# Exercises in Binder Design: A Nanobody Against Alba

The target is the DNA/RNA-binding protein Alba, from Nitrososphaerota.

Target sequence: MTSENSNKSNITEERNIIFIGTKPIMSYVSATLTQLSTRPSITIKARGKRITQAVDVSQMIVKRMDTVGYVISDVRISSDSLTSQDGKQRNVSNMEIDITKE

Starting nanobody, numbered sequentially: QVQLQESGGGLVQPGGSLRLSCAASGSSFTLGPAGWYRQDPGKGRELVALINAGGAPIYAGSVKGRFTISRDNAKNTVYLEMSSLKPEDTAVYYCNAFVEFSSGNVEEFWGQGTQVTVSS

The two are predicted to dock like this:
Amino acid sequence: MTSENSNKSNITEERNIIFIGTKPIMSYVSATLTQLSTRPSITIKARGKRITQAVDVSQMIVKRMDTVGYVISDVRISSDSLTSQDGKQRNVSNMEIDITKE
Amino acid sequence: QVQLQESGGGLVQPGGSLRLSCAASGSSFTLGPAGWYRQDPGKGRELVALINAGGAPIYAGSVKGRFTISRDNAKNTVYLEMSSLKPEDTAVYYCNAFVEFSSGNVEEFWGQGTQVTVSS
Repeated sequence: MTSENSNKSNITEERNIIFIGTKPIMSYVSATLTQLSTRPSITIKARGKRITQAVDVSQMIVKRMDTVGYVISDVRISSDSLTSQDGKQRNVSNMEIDITKE
Repeated sequence: QVQLQESGGGLVQPGGSLRLSCAASGSSFTLGPAGWYRQDPGKGRELVALINAGGAPIYAGSVKGRFTISRDNAKNTVYLEMSSLKPEDTAVYYCNAFVEFSSGNVEEFWGQGTQVTVSS
């Protein structure tokens, strides 16, 4: 076992993820810009009615930054079965939006 | 209801420096993410720099290391310090900001632009 690691502060494979919740939309725009100031990509996630806000945040960012190479690089949709407070199973839509500097 | 007013443009020789200011005025607002764009004649606007309310910046590659964006939230003012200016930096520079009003509405504003000319 070697006592020395080469490197590697830049090899972390974590992606920064912003979950859209109940805060003002400007908070999510600011959080996304903060992450993109140090990282080449971000994923915005939302469920149900919050999906519209995720699209809005992503577009506010990309329209401002397209000339420096930021694009929507992927959009993923799915449906989950979740147990509601009343104990019933409900389907909820999910969306994930990747913004990446190319 | 909110106005962005740029200042600090002008004529400068190559290698020189300028400081642009963008002051937001109005009532009952919070200044959100803001930035500077520039436009050559006959071309679209391109991002120069953005800064969020907490001060984190993003720069275009062509200006990184030469330009510094900053903000003073108490004055609702955004700055662009430009150094080592080149003829290719000649453009009209526009301030852009998102503004949140006390109603919760968010709106985008643009300034009128300020000319920067880098020429000997």

Every structure and outcome below is computed; no laboratory affinity measurement stands behind any of them.

## 1. Phe98, Val106 and Glu108

Problem: Three CDR3 substitutions are made in the starting design: Phe98 to Gly, Val106 to Ser and Glu108 to Arg. Can the loop still hold the target?

Solution: The modelled interface deteriorates greatly, and the starting design remains the running best. There, Phe98 packs against target Met26, Met60 and Arg64, Val106 against Met26, and Glu108 forms a salt bridge with Arg64. The mutant has no reliable placement. Arg108 probably repels Arg64, though the three effects cannot be separated.

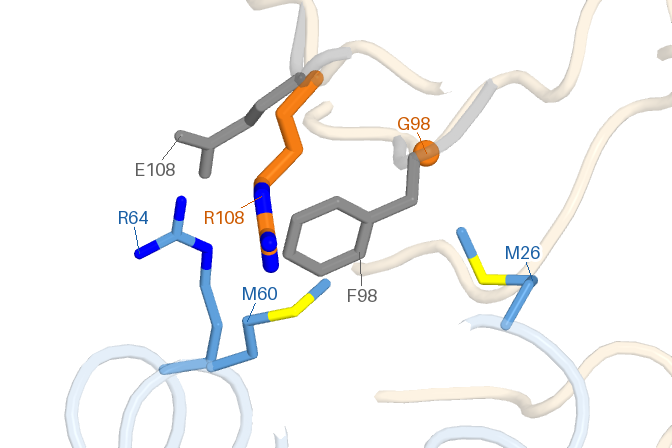
Binder Phe98 to Gly and Glu108 to Arg, near target Met26, Met60 and Arg64; old side chains are gray, new ones orange, target residues blue. Throughout, dashed lines are the polar contacts of just the one model drawn; some don't hold up in repeat predictions, and the text doesn't count them.

## 2. Leu50, Asn96 and Phe98

Problem: The next mutant carries Leu50 to Met in CDR2, with Asn96 to Arg and Phe98 to Ser in CDR3. How does it compare with the running best?

Solution: It is far worse in the model, so nothing carries forward. Leu50 normally packs on target Met65, Asn96 hydrogen-bonds to Arg64, and Phe98 covers Met26, Met60 and Arg64. None of this can be traced in the mutant, whose pose is uncertain. One likely contributor is Arg96, which brings positive charge towards a positively charged target residue.

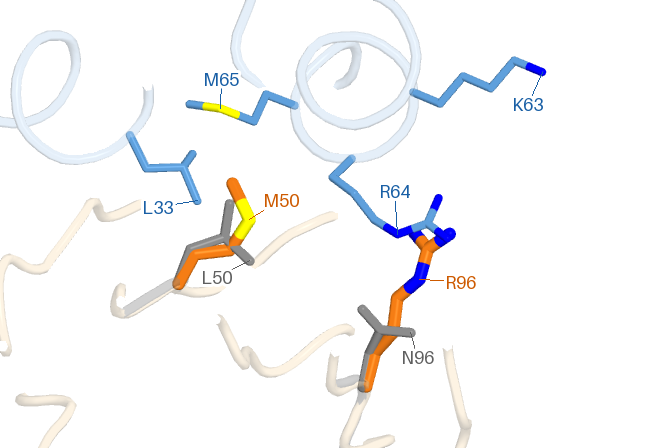
Binder Leu50 to Met and Asn96 to Arg, laid onto the earlier pose, near target Leu33, Lys63, Arg64 and Met65.

## 3. Gly32, Ala56 and Phe98

Problem: Gly32 in CDR1 changes to Arg, Ala56 in CDR2 to Leu, and Phe98 in CDR3 to Asp. Does the interface tolerate the set?

Solution: The modelled interface deteriorates sharply; the running best is unchanged. Gly32 only grazes target Met26, and Ala56 only grazes Thr34 and Ser37, whereas Phe98 makes broad contact with Met26, Met60 and Arg64. With no dependable pose for the mutant, the cause stays open, but Asp98 presumably cannot replace Phe98's large nonpolar surface.

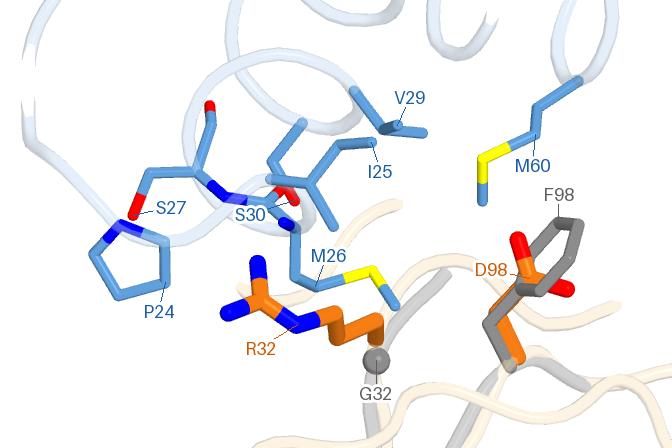
Binder Phe98 to Asp and Gly32 to Arg, laid onto the earlier pose, near target Met26, Ser30 and Met60.

## 4. Pro33, Pro57 and Ile58

Problem: Attention moves to Pro33 to Val in CDR1, plus Pro57 to Ala and Ile58 to Lys in CDR2. What becomes of the running best's contacts?

Solution: The prediction is much poorer, and the substitutions are dropped. In the running best, Pro33 packs on target Met26 and Leu33, Pro57 lightly meets Ser37, and Ile58 packs on Leu36, Ser37 and Met65. The mutant cannot be placed with confidence. Lys58 probably puts a charge where the target offers mainly nonpolar surface.

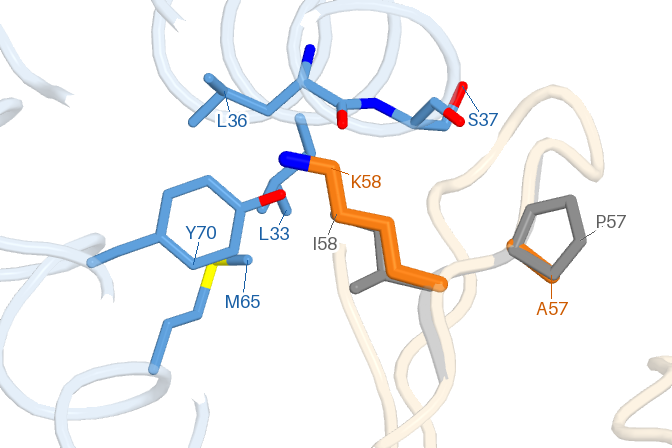
Binder Ile58 to Lys and Pro57 to Ala, laid onto the earlier pose, near target Leu36, Ser37 and Met65.

## 5. Ala53, Pro57 and Ile58

Problem: Three CDR2 substitutions come together: Ala53 to Ile, Pro57 to Ala and Ile58 to Gly. Is the loop still a good fit?

Solution: No; the modelled interface deteriorates by a wide margin, leaving the running best in place. Ala53 has no lasting target contact and Pro57 only a light one with Ser37, but Ile58 packs on Leu36, Ser37 and Met65. Gly58 has no side chain to fill that space, a plausible factor in a mutant without a clear pose.

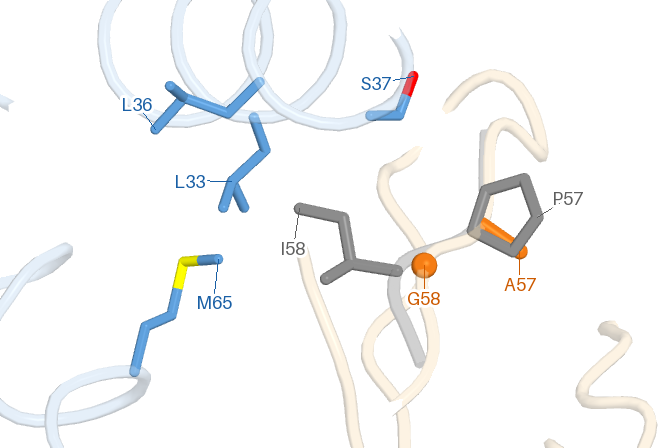
Binder Ile58 to Gly and Pro57 to Ala, laid onto the earlier pose, near target Leu36, Ser37 and Met65.

## 6. Leu50, Ile58 and Val106

Problem: Leu50 to Phe and Ile58 to Lys alter CDR2, while Val106 to Lys alters CDR3. Can this mutant match the running best?

Solution: It falls far short in the model and is set aside. The residues replaced are all nonpolar: Leu50 sits on target Met65, Ile58 on Leu36, Ser37 and Met65, and Val106 on Met26. The new pose is too uncertain to read. Two added lysines likely suit these oily contacts poorly; Phe50's own effect is unknown.

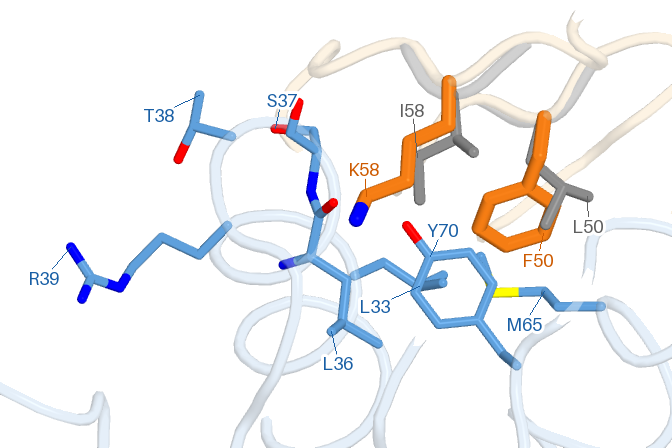
Binder Ile58 to Lys and Leu50 to Phe, laid onto the earlier pose, near target Leu33, Leu36, Ser37 and Met65.

## 7. Ile58, Asn96 and Glu108

Problem: Ile58 to Lys in CDR2 joins Asn96 to Gln and Glu108 to Pro in CDR3. What happens to both sides of the contact?

Solution: The modelled interface again deteriorates heavily, and the starting design stays the running best. Ile58 serves the patch at target Leu36, Ser37 and Met65; Asn96 hydrogen-bonds to Arg64, and Glu108 pairs with Arg64 in a salt bridge. The mutant's placement is unreliable. Pro108 has no charge to offer Arg64, which may be part of the loss.

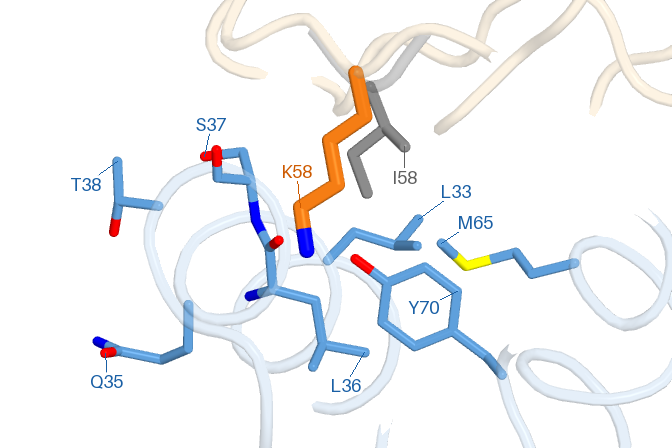
Binder Ile58 to Lys, laid onto the earlier pose, near target Leu36, Ser37 and Met65.

## 8. Gly32, Phe98 and Asn105

Problem: Gly32 in CDR1 becomes Leu, and in CDR3 Phe98 becomes Ile and Asn105 becomes Asp. Where does this leave the binder?

Solution: The modelled interface improves greatly; Leu32, Ile98 and Asp105 carry forward in a new running best. The pose shifts. Ile98 keeps target Met26 and gains Ser30, giving up Met60 and Arg64, while Leu32 lightly touches Ser30 and residue 105 still has no firm contact. Ile98 probably works because it remains nonpolar, but the gain belongs to the set.

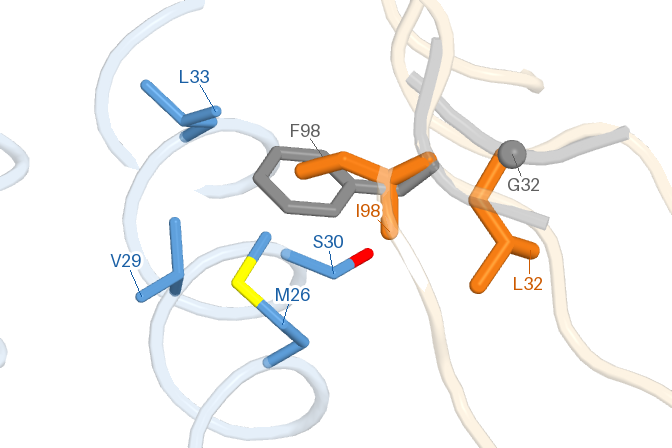
Binder Phe98 to Ile and Gly32 to Leu, the old binder laid onto the new pose, near target Met26, Ser30 and Leu33.

## 9. Leu32, Ile58 and Tyr59

Problem: From the new running best, Leu32 in CDR1 changes to Glu, and Ile58 and Tyr59 in CDR2 change to Thr and Trp. Does the advantage survive?

Solution: It does not: the modelled interface becomes far worse, and the substitutions are discarded. Ile58 now packs on target Leu36, Ser37, Met65 and Val68, while Leu32 and Tyr59 make only slight contact with Ser30 and Val68. No firm pose emerges for the mutant. Thr58 is smaller and more polar than Ile, so it probably fills the nonpolar patch less well.

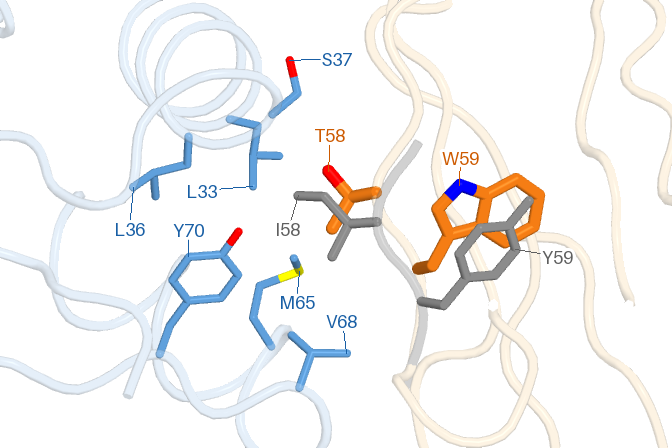
Binder Ile58 to Thr and Tyr59 to Trp, near target Leu36, Ser37, Met65 and Val68.

## 10. Asn52, Ile98 and Val106

Problem: Asn52 to Asp in CDR2 is combined with Ile98 to Leu and Val106 to His in CDR3. How do these close relatives and one larger ring fare?

Solution: The modelled interface deteriorates greatly, although this mutant does have a readable, shifted pose. Asp52 still hydrogen-bonds to target Thr34 and packs on Leu33; Leu98 keeps Met26 but exchanges Ser30 for Arg64; His106 keeps Met26 and loses Ser27. These contacts do not explain so large a drop. The running best stands.

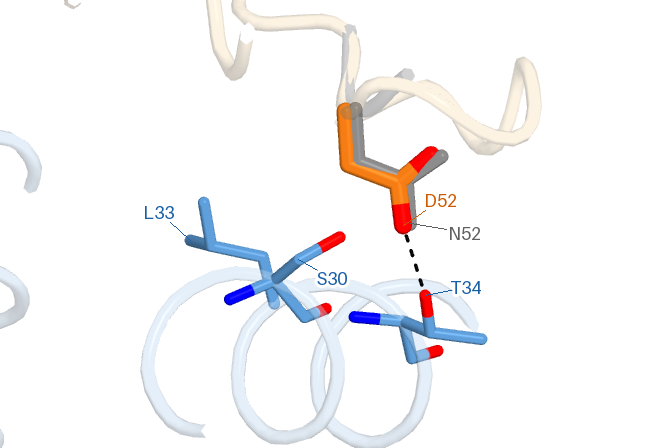
Binder Asn52 to Asp, the old binder laid onto the new pose, near target Ser30, Leu33 and Thr34.

## 11. Pro33, Ile58, Val99 and Glu108

Problem: Four conservative substitutions arrive together: Pro33 to Val in CDR1, Ile58 to Leu in CDR2, and Val99 to Ile and Glu108 to Asp in CDR3. Do they help?

Solution: Yes, the modelled interface improves clearly, and all four carry forward. Val33 keeps target Ser30 and Leu33. Leu58 retains Ser37 and Met65, gaining Tyr70 but losing Leu36 and Val68. Residue 99 has no firm contact. Asp108 preserves the salt bridge with Arg64, presumably because it keeps the negative charge. No single substitution can claim the gain.

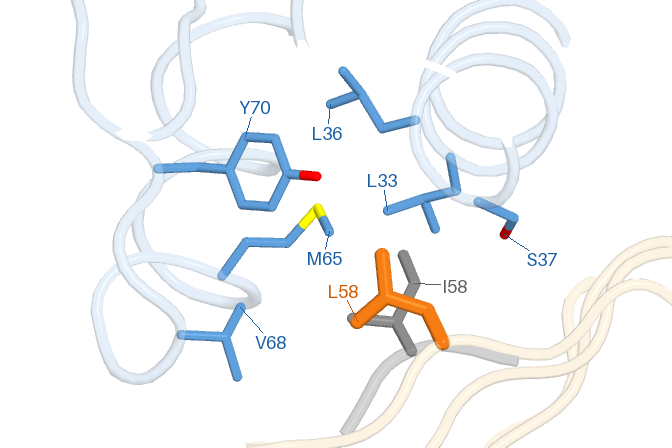
Binder Ile58 to Leu, near target Leu36, Ser37, Met65, Val68 and Tyr70.

## 12. Leu58, Val106 and Asp108

Problem: Leu58 in CDR2 changes to Lys, and in CDR3 Val106 changes to Ile and Asp108 returns to Glu. Can the running best absorb this?

Solution: The model says no, by a large margin, and the substitutions go no further. Leu58 packs on target Ser37, Met65 and Tyr70, Val106 on Pro24, Met26 and Ser27, and Asp108 pairs with Arg64. The mutant lacks a trustworthy pose. Since Glu108 keeps the negative charge, Lys58 in a largely nonpolar setting is the likelier problem, though unproven.

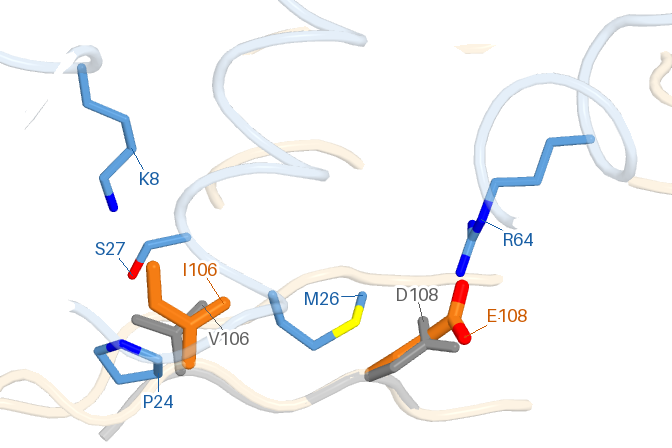
Binder Val106 to Ile and Asp108 to Glu, laid onto the earlier pose, near target Pro24, Met26, Ser27 and Arg64.

## 13. Asn52, Ile98 and Val106

Problem: Asn52 to Tyr in CDR2 meets Ile98 to Asn and Val106 to Tyr in CDR3. What do two bulky rings and a polar side chain do?

Solution: The modelled interface deteriorates severely, so the running best holds. Before the change, Asn52 packs on target Thr34, Ile98 on Met26 and Ser30, and Val106 on Pro24, Met26 and Ser27. Afterwards the placement is unclear. Asn98 probably makes a poorer partner for Met26 than nonpolar Ile, but the rings may contribute too.

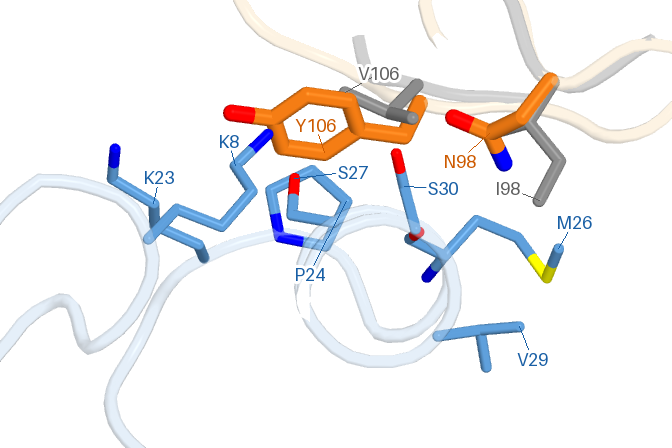
Binder Val106 to Tyr and Ile98 to Asn, laid onto the earlier pose, near target Pro24, Met26, Ser27 and Ser30.

## 14. Leu31, Asn52 and Pro57

Problem: Leu31 in CDR1 becomes Ile, while Asn52 and Pro57 in CDR2 become Ser and Ile. Is there any effect at the interface?

Solution: The modelled interface improves clearly, and Ile31, Ser52 and Ile57 enter the running best. Their own contacts hardly change: residue 31 has none that lasts, Ser52 still packs on target Thr34, and Ile57 still brushes Ser37. Nearby, Leu50 gains Leu33, and Leu58 trades Met65 and Tyr70 for Val68. These exchanges do not account for the gain.

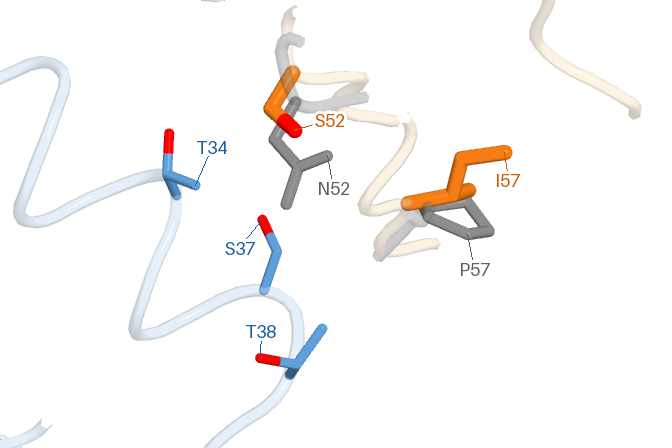
Binder Asn52 to Ser and Pro57 to Ile, near target Thr34, Ser37 and Thr38.

## 15. Leu32, Ile98 and Val106

Problem: Leu32 to Asn in CDR1 is joined by Ile98 to Phe and Val106 to Ile in CDR3. Does more contact mean a better design?

Solution: Not here: the modelled interface is far worse, and the running best stays. Yet Phe98 reaches target Met26, Val29, Ser30, Leu33 and Arg64, and Asn32 hydrogen-bonds to Ser30. Ile106 keeps Met26 and gains Ser30 but leaves Pro24 and Ser27, while Leu50 loses Leu33. The contacts alone leave the size of the drop unexplained.

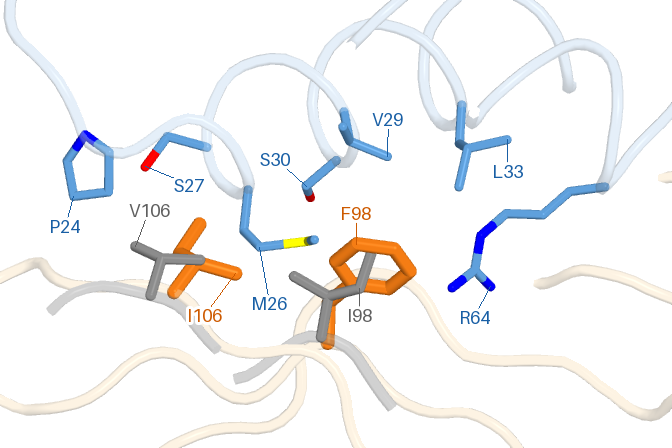
Binder Ile98 to Phe and Val106 to Ile, near target Met26, Ser30, Leu33 and Arg64.

## 16. Ile98, Gly104, Glu107 and Asp108

Problem: Four CDR3 substitutions are made at once: Ile98 to Lys, Gly104 to Ala, Glu107 to Pro and Asp108 to Ser. Can the loop keep its grip?

Solution: The modelled interface deteriorates greatly, and none is kept. Ile98 had packed on target Met26 and Ser30, and Asp108 had held its salt bridge to Arg64; Gly104 and Glu107 had only faint contacts with Pro24 and Met26. The mutant gives no secure pose. Ser108 is uncharged, so losing the attraction to Arg64 is a probable factor.

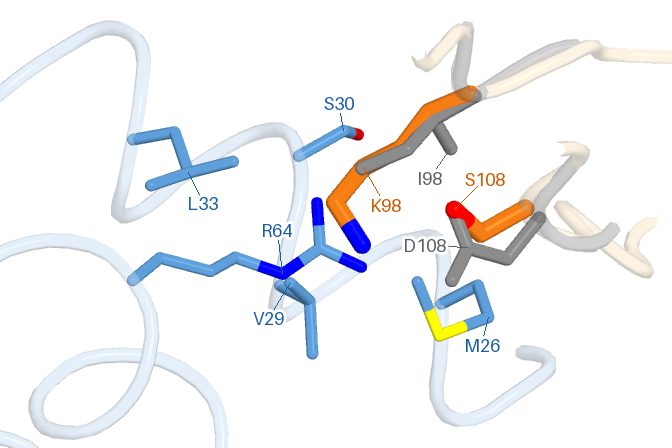
Binder Ile98 to Lys and Asp108 to Ser, laid onto the earlier pose, near target Met26, Ser30 and Arg64.

## 17. Leu32, Val33 and Ile57

Problem: Leu32 to Ile and Val33 to Ala in CDR1 accompany Ile57 to Lys in CDR2. How sensitive is this edge?

Solution: The modelled interface deteriorates, plainly but less drastically than in many mutants, and the running best is retained. Ile32 still packs on target Ser30 and adds a hydrogen bond from its backbone. Ala33 keeps only a light touch on Ser30 and loses Leu33, probably because it is smaller than Val. Lys57 meets Ser37 as faintly as Ile57 did.

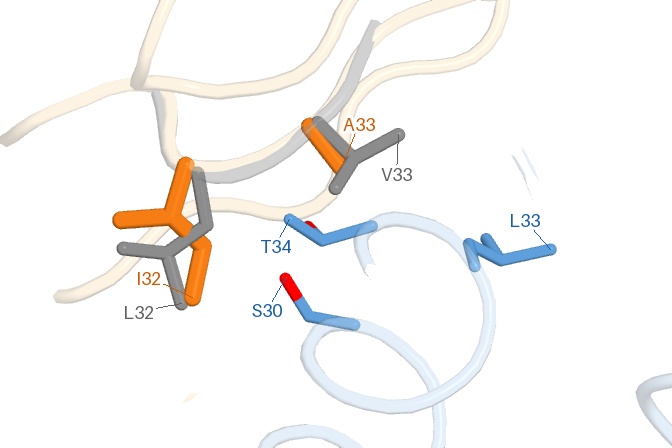
Binder Val33 to Ala and Leu32 to Ile, near target Ser30, Leu33 and Thr34.

## The overall best

The best design is the mutant from section 14, predicted to be far better than the starting design.

Final sequence: QVQLQESGGGLVQPGGSLRLSCAASGSSFTILVAGWYRQDPGKGRELVALISAGGAILYAGSVKGRFTISRDNAKNTVYLEMSSLKPEDTAVYYCNAIIEFSSGDVEDFWGQGTQVTVSS

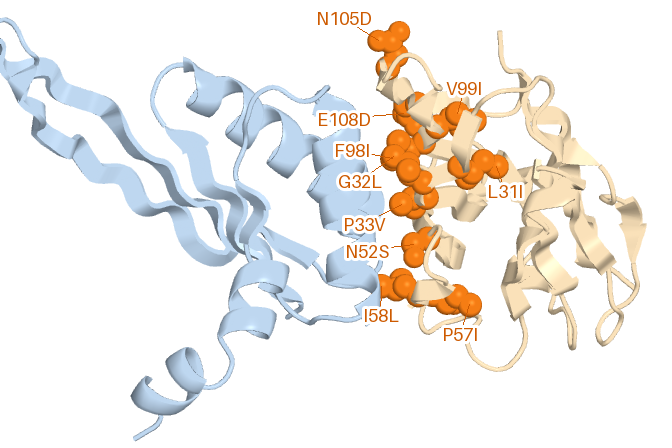
The whole final complex, target pale blue and binder pale orange, with side chains that differ from the start as orange spheres.

## What this target wants from a binder

The predictions favor a nonpolar centre flanked by a negative charge. At binder position 98, Ile suits target Met26 and Ser30; small, polar or charged replacements all accompany large losses, as do Leu and a return to Phe. Position 58 wants Ile or Leu against the patch around Ser37, Met65 and Val68, and Lys, Gly and Thr are best avoided. Val106 is worth keeping beside Pro24, Met26 and Ser27, since every replacement coincides with a loss.

For target Arg64, an acid at position 108 is favored. Asp is in the best design; Glu serves in earlier ones, and its later failure comes in mixed company. Asn96 adds a hydrogen bond to Arg64.

At the edges, Leu32 and Val33 suit Ser30 and Leu33, and a small polar Ser52 suits Thr34. Leu50 is prudent to retain. Because substitutions are always made in groups, these preferences are inferences about positions, not isolated effects, and contact alone does not guarantee a better prediction.